Our target is 4a-hydroxytetrahydrobiopterin dehydratase from Salinisphaeraceae: MTDLHEKQCQSCSADTPALNSGTVASYKAELSNRWTVVNDDTCLEGTFKFKDYYRTQAFVNAVAFIAHREDHHPDISFGYNKATIHLTTHAINALSDNDFICAAKIDRLLD

We start from this antibody Fv: VH: QVQLVQSGAEVKKPGASVKVSCKASGYTFTEYDIHWVRQAPGQGLEWMGYIDPKDGRTKYNEKFKGKATMTSDTSASTAYMELSSLRSDDTAVYYCARGNYELFAFDYWGQGTTVTVSS VL: DIVMTQSPSTLSASVGDRVTITCKASQSVNKMLAWYQQKPGKAPKLLISDASKLQSGVPSRFSGSGSGTEFTLTISSLQPDDFATYFCQQDKFNPITFGQGTKLEIK

Here is the predicted structure of the unmutated complex.
Amino acid sequence: MTDLHEKQCQSCSADTPALNSGTVASYKAELSNRWTVVNDDTCLEGTFKFKDYYRTQAFVNAVAFIAHREDHHPDISFGYNKATIHLTTHAINALSDNDFICAAKIDRLLD
Amino acid sequence: QVQLVQSGAEVKKPGASVKVSCKASGYTFTEYDIHWVRQAPGQGLEWMGYIDPKDGRTKYNEKFKGKATMTSDTSASTAYMELSSLRSDDTAVYYCARGNYELFAFDYWGQGTTVTVSS
Amino acid sequence: DIVMTQSPSTLSASVGDRVTITCKASQSVNKMLAWYQQKPGKAPKLLISDASKLQSGVPSRFSGSGSGTEFTLTISSLQPDDFATYFCQQDKFNPITFGQGTKLEIK
Repeated sequence: MTDLHEKQCQSCSADTPALNSGTVASYKAELSNRWTVVNDDTCLEGTFKFKDYYRTQAFVNAVAFIAHREDHHPDISFGYNKATIHLTTHAINALSDNDFICAAKIDRLLD
Repeated sequence: QVQLVQSGAEVKKPGASVKVSCKASGYTFTEYDIHWVRQAPGQGLEWMGYIDPKDGRTKYNEKFKGKATMTSDTSASTAYMELSSLRSDDTAVYYCARGNYELFAFDYWGQGTTVTVSS
Repeated sequence: DIVMTQSPSTLSASVGDRVTITCKASQSVNKMLAWYQQKPGKAPKLLISDASKLQSGVPSRFSGSGSGTEFTLTISSLQPDDFATYFCQQDKFNPITFGQGTKLEIK
């Protein structure tokens, strides 16, 4: 089986089915503890802490690079030493494979 | 020994409602979801939705929103499904089933409850 | 909704035969697929989970294979108890959906 971080995001349309809760739980178990499922199982929220603003900004830029490459874009907020990443699939207003693929790639930035 | 025992057959007139029960035993009721599945006469299986007994959270197939209401009573280890505004095409066997996320399957099923709607 | 298409719809076979039932998903469901057996007047019974995992108490003549969009249930040597209707079910997406069923009849 291919790990989530090794997969590529696929284009989504309104026809893409939402993942069920069992699938969400299975995929969540592959992610680091930085991620939680929120907003009635429609969003992944990742919380990341850093030593200083320089490292925080570097992380945010790396996330943006992944988002551009995968053509799947999280909402990102950050401050001095903390970044919060929100992943959802807007075309279906729910979680898709793409959200978990991106979350797993983001986790790999910190190993 | 895991067992799901459903309430008995019901005959109803159009416009009435019916509440089907599903009593669980042999496992910790709050650890698994209870799903409801419909089988119309001579037809296949159709998923209606589930309830998580731990917190009462439900998810419905859009086809059955407004028709079905799923509840549970953790003190009685019992799940319920109420069908409102019954029509003749609601005539079916209704199953409860235990959802097992580790298997991605329904590992135990109730015996089914026949609901007949006739004028 | 994910459409699960079984073939054949009806299968006639004799005791001792090897039979194969296929299930095709309209999109990949990974290995999140189950097979059920249903006899007339009875609830479905889980045979196979996770595409290929045999449930406890199910005879070893039953096996499942496949991933993604194509799946197979095989009975290696039919027994009289195996004449029933078989359903596949995907559990990756909501709504959860079942195949239309395959009725296995005695020849």

The site takes in the target's loop from Pro17 to Asn20, the helix from Ser21 to Tyr27, and Asp40, Asp41 and Asp97. Light CDR3 lies along the loop, while the heavy chain meets the helix, Asp40 and Asp41. I label antibody residues heavy or light, numbered sequentially along each chain. Nothing here comes from an assay: the structures and all effects on binding are a model's predictions.

Round one is light Asn30→Ile, in CDR1, where the asparagine hydrogen-bonds to target Tyr27. The variant scores below the start. It has no reliable pose, so I can only suggest that a branched, greasy side chain suits this spot poorly.

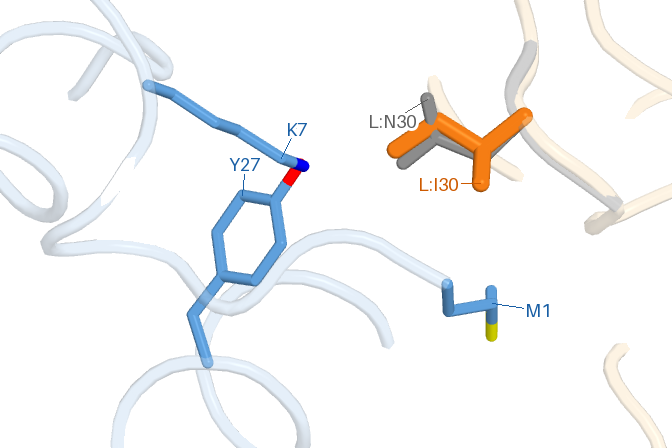
Light Asn30→Ile is laid onto the earlier pose, with the old side chain gray, the new one orange, and target Met1, Lys7 and Tyr27 blue. Here and below, any dashes link polar atoms that lie close in one sampled model; the text follows the consensus of the predictions, so the two can differ.

Round two is heavy Tyr50→Thr + light Lys92→Val. The tyrosine hydrogen-bonds to target Ser21. The lysine rests against target Leu19, makes backbone hydrogen bonds with Asn20 and Thr23, and forms a salt bridge with Asp97. Predicted binding is far weaker, and the placement is uncertain. Valine has no charge and threonine has less reach, so either could be responsible.

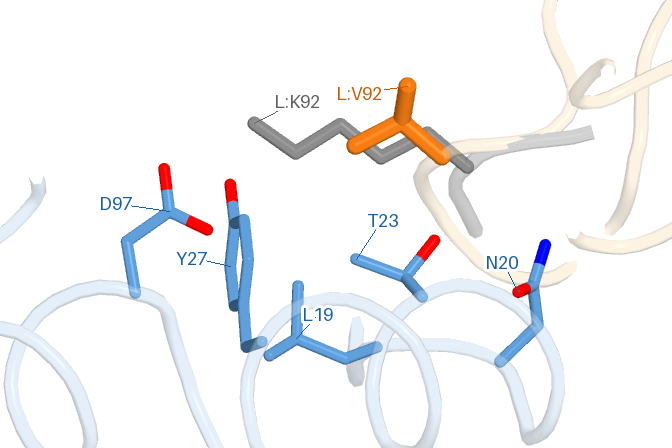
Light Lys92→Val appears with target Leu19, Asn20, Thr23 and Asp97.

Round three tries heavy Tyr101→Trp + light Phe93→Leu, each in its chain's CDR3. The tyrosine grazes target Gly22, and the phenylalanine lies against Pro17 and Leu19. This pair scores below the start. Without a dependable pose, lost ring packing and added tryptophan bulk both remain possible causes.

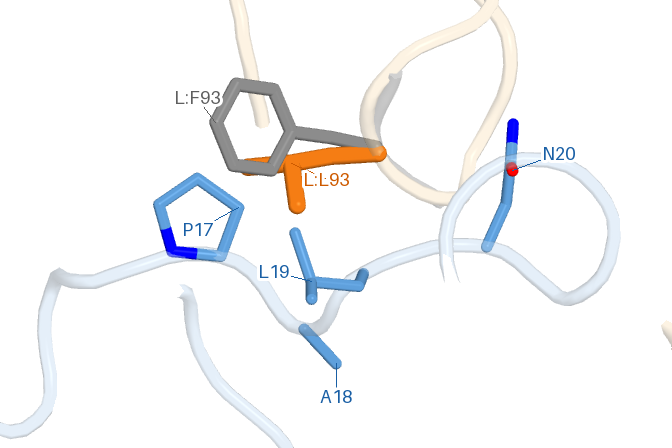
Light Phe93→Leu is overlaid on the earlier pose beside target Pro17 and Leu19.

In round four we have light Asn30→Ile + light Asn94→Arg. The first asparagine bonds to target Tyr27; the second pairs backbones with Ala18 and touches Asn20. We expect a weaker binder than the start. The pose is unresolved, and since the isoleucine scores lower by itself, we cannot single out the arginine.

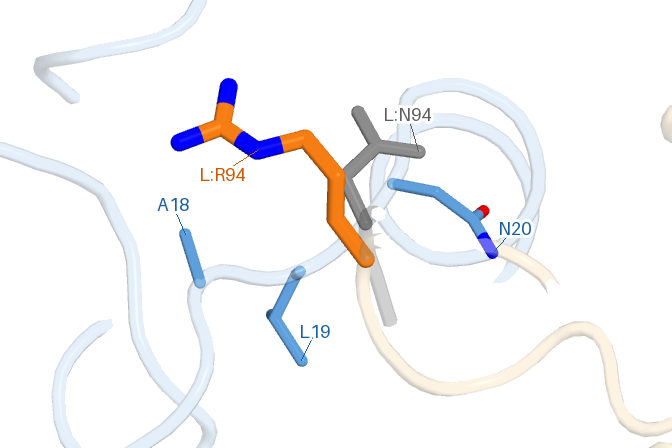
Light Asn94→Arg is shown with target Ala18, Leu19 and Asn20.

Round five, light Asn30→Arg + light Asn94→Asp, replaces the same neighbours of target Tyr27, Ala18 and Asn20. Predicted binding is weaker than the start's. Both positions acquire a charge, but there is no trustworthy structure to tell us whether that matters.

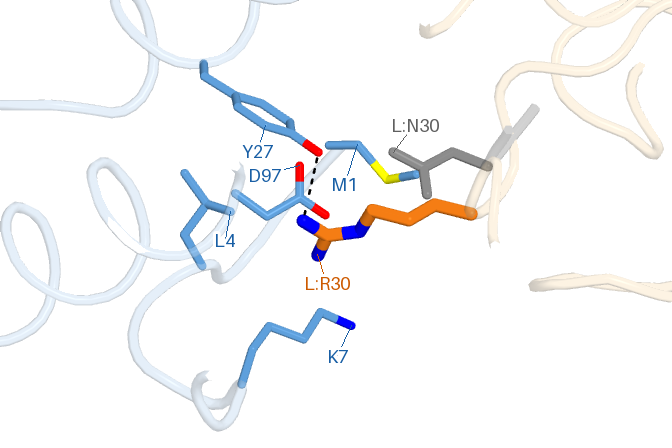
Light Asn30→Arg is drawn with target Lys7, Tyr27 and Asp97.

Round six takes us to CDR2 with heavy Arg57→Gly. The arginine forms salt bridges with target Asp40 and Asp41. The result scores below the start. Its placement is unclear, but glycine cannot pair with those acids, so lost charge complementarity is a likely reason.

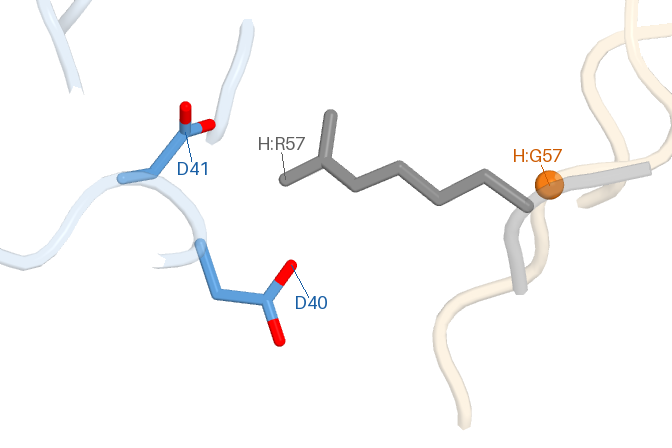
Heavy Arg57→Gly appears beside target Asp40 and Asp41.

Round seven combines heavy Phe104→Thr + light Asn94→Phe. The old heavy CDR3 ring leans on target Ser26, and the asparagine meets Ala18 and Asn20. This is expected to be a weaker binder than the start. No clear pose emerges; removing one ring may cost packing, or adding the other may crowd the loop.

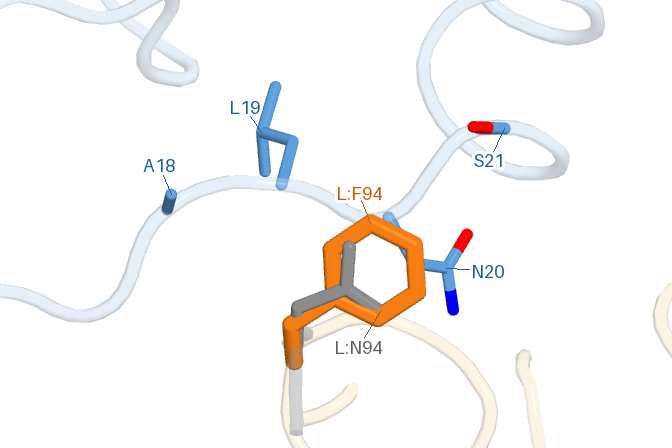
Light Asn94→Phe is shown along target Ala18 through Ser21.

Round eight is heavy Phe104→Tyr + light Phe93→Ser. The heavy ring contacts target Ser26, and the light ring covers Pro17 and Leu19. The variant scores far below the start and cannot be placed with confidence. I suspect the serine, which offers little to a hydrophobic patch, though the pairing leaves that open.

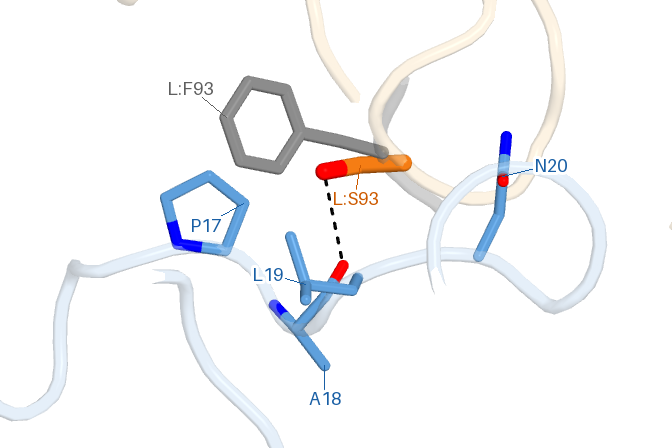
Light Phe93→Ser is drawn with target Pro17 through Asn20.

Round nine makes light Phe93→Leu alone, again at target Pro17 and Leu19. Predicted binding is weaker, so the start is still the best design so far. The pose is uncertain, but since leucine is also hydrophobic, the ring's size or flat shape probably matters.

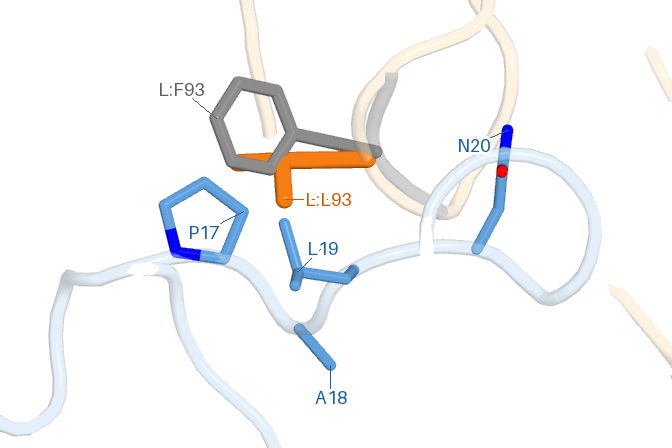
Light Phe93→Leu is superimposed on the earlier pose near target Pro17 and Leu19.

Round ten is light Asp91→Gly + light Phe93→Tyr. The aspartate makes backbone hydrogen bonds with target Asn20 and Thr23, plus a side-chain bond to Asn20; the ring lies on Pro17 and Leu19. Predicted binding is far stronger, and both edits carry forward. Glycine keeps the backbone bonds, and tyrosine keeps the packing. The contacts don't explain the gain. Shedding an acid that is costly to bury may help, but we cannot divide the credit.

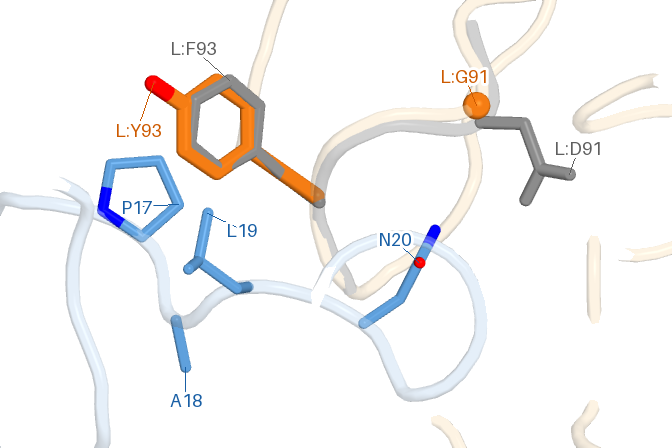
Light Asp91→Gly + light Phe93→Tyr appear with target Pro17 through Asn20.

Round eleven tries light Lys92→His + light Tyr93→Leu. The lysine meets target Leu19, Asn20, Thr23 and Asp97, while the tyrosine covers Pro17 and Leu19. This scores far below the best design so far. We have no reliable pose, but shorter, mostly neutral histidine probably gives up the salt bridge just as leucine gives up the ring.

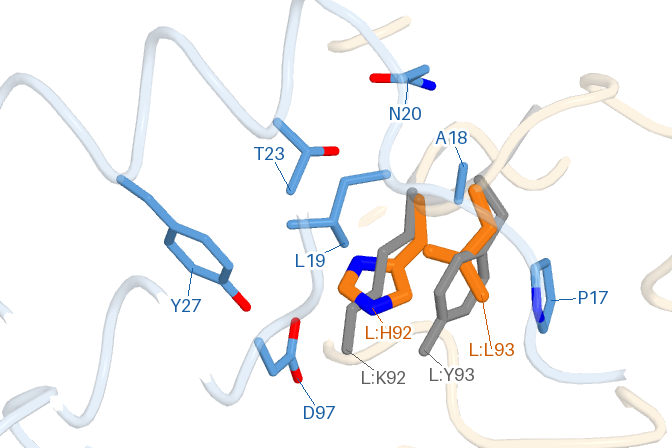
Light Lys92→His + light Tyr93→Leu are laid onto the earlier pose with target Pro17, Leu19 and Asp97.

Round twelve is light Asn94→Asp, where the asparagine pairs backbones with target Ala18 and touches Asn20. Predicted binding is essentially unchanged, and we keep asparagine. Aspartate preserves both contacts, presumably because its shape is similar and the hydrogen bond belongs to the main chain.

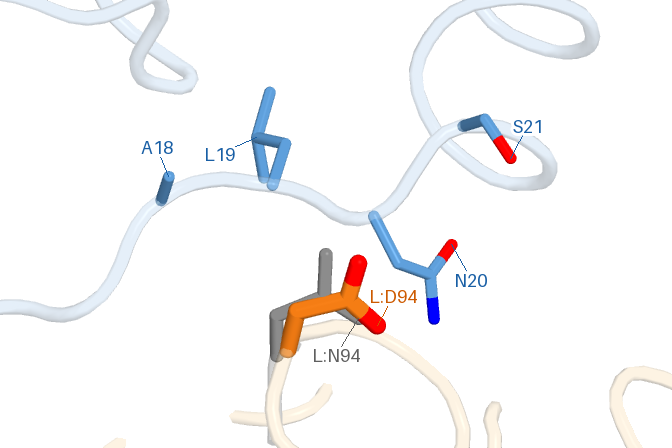
Light Asn94→Asp is shown beside target Ala18 through Ser21.

Round thirteen, light Tyr93→Gly, changes the residue over target Pro17 and Leu19. We expect a far weaker binder than the best design so far. The pose is unsettled, but glycine leaves no side chain to cover that patch and may also loosen the antibody loop.

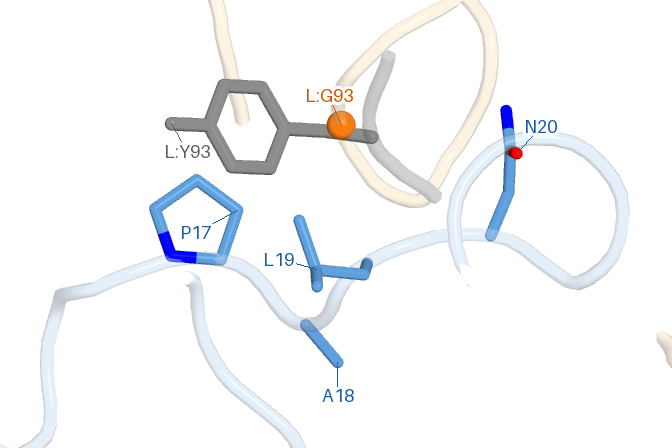
Light Tyr93→Gly is overlaid on the earlier pose at target Pro17 and Leu19.

Round fourteen is heavy Tyr101→Lys. In the best design so far, this tyrosine rests against target Gly22 and Ala25. The variant scores above that design, and lysine carries forward. It touches only Gly22 and forms no salt bridge, so the contacts offer no clear reason. Perhaps a flexible, water-friendly side chain sits more easily beside this helix.

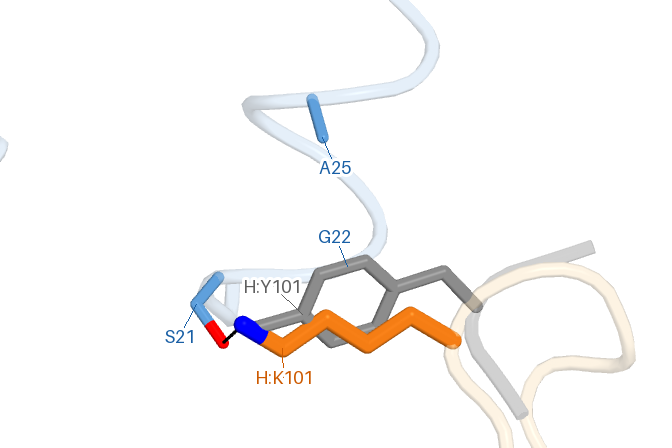
Heavy Tyr101→Lys is drawn with target Ser21, Gly22 and Ala25.

Round fifteen pairs heavy Glu102→Tyr + light Tyr93→Val. The glutamate has no lasting target contact, and the light tyrosine covers target Pro17 and Leu19. Predicted binding is weaker than for the best design so far. The new heavy tyrosine finds no steady partner. Valine touches target Pro17, Ala18 and Leu19, and light Lys92 gains a backbone bond to Asn20, but light Ile2 loses Pro17. These added contacts may be a poor substitute for a ring, although the heavy edit could contribute.

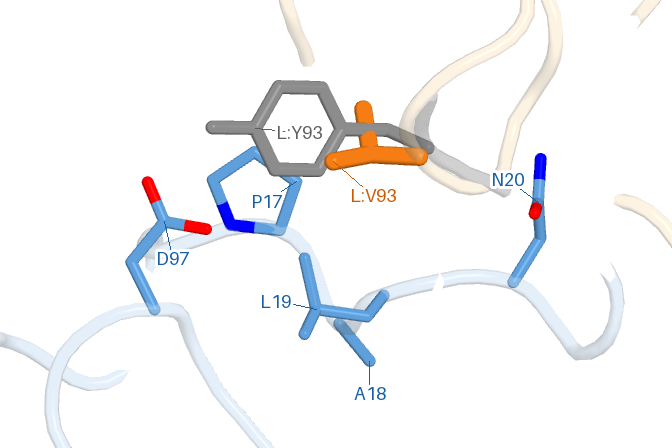
Light Tyr93→Val appears with target Pro17, Ala18 and Leu19.

Round sixteen is light Asn30→Ser + light Lys31→Arg. The asparagine hydrogen-bonds to target Tyr27, and the lysine has no consistent contact. The pair scores about level with the best design so far, and neither edit is kept. Serine only brushes Tyr27, and arginine finds no stable partner. Meanwhile light Lys92 gains packing with target Thr23 and a hydrogen bond to Tyr27, and light Tyr93 bonds to Asp97, which may compensate.

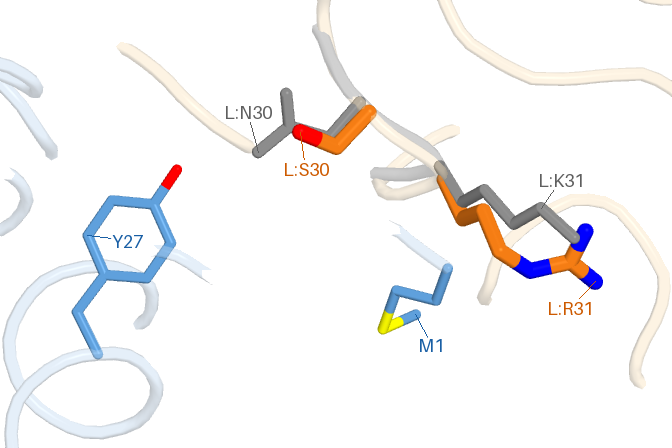
Light Asn30→Ser + light Lys31→Arg are shown with target Met1 and Tyr27.

Round seventeen is light Gly91→Tyr, where glycine now makes a backbone hydrogen bond with target Asn20. The variant scores far below the best design so far. Tyrosine keeps that bond and adds one with Thr23. Heavy Tyr50, Arg57 and Glu102 gain contacts with target Ser21, Asp41 and Ala25, respectively, but heavy Lys101 loses target Gly22 and heavy Phe104 loses Ser26. My inference is that the added bulk shifts how the antibody sits on the helix.

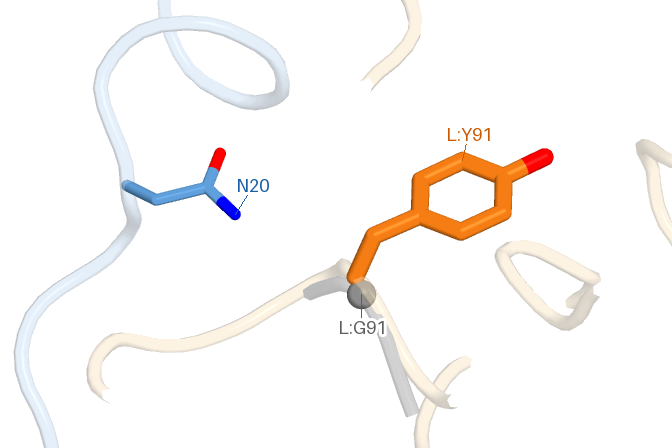
Light Gly91→Tyr is drawn beside target Asn20.

The overall best carries heavy Tyr101→Lys + light Asp91→Gly + light Phe93→Tyr. Its predicted binding is far stronger than the start's, with moderate confidence in the modelled interface.

Here is its sequence: VH: QVQLVQSGAEVKKPGASVKVSCKASGYTFTEYDIHWVRQAPGQGLEWMGYIDPKDGRTKYNEKFKGKATMTSDTSASTAYMELSSLRSDDTAVYYCARGNKELFAFDYWGQGTTVTVSS VL: DIVMTQSPSTLSASVGDRVTITCKASQSVNKMLAWYQQKPGKAPKLLISDASKLQSGVPSRFSGSGSGTEFTLTISSLQPDDFATYFCQQGKYNPITFGQGTKLEIK

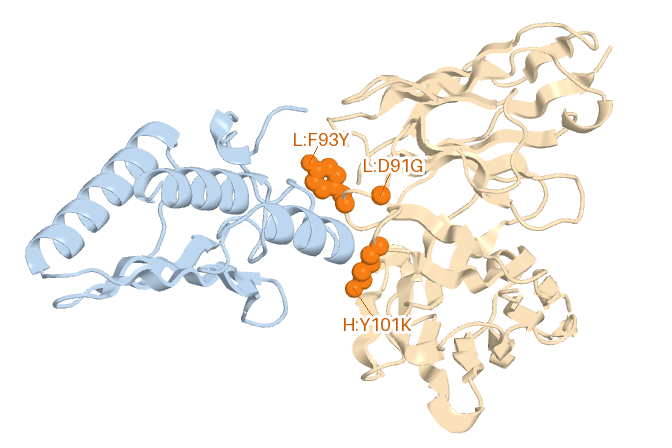
The whole complex shows the target in pale blue and the antibody in pale orange, with side chains changed from the start as orange spheres.

So what does this target want? The predictions favor a light CDR3 that follows target Ala18 through Asn20 with backbone hydrogen bonds. They favor an aromatic ring at light 93, over target Pro17 and Leu19, and glycine over bulky tyrosine at light 91. Lysine at light 92 suits target Asp97, though it is only ever replaced alongside another edit. Light 94 accepts asparagine or aspartate, and light 30 seems to prefer something small and polar.

On the heavy chain, the predictions favor arginine at 57, facing target Asp40, and lysine over tyrosine at 101. Heavy Phe104 covers target Gly22 and Ser26 and looks worth keeping, though the evidence comes from paired edits. Above all, they argue against losing the light 93 ring, crowding light 91, or removing the positive charges that face the target's aspartates.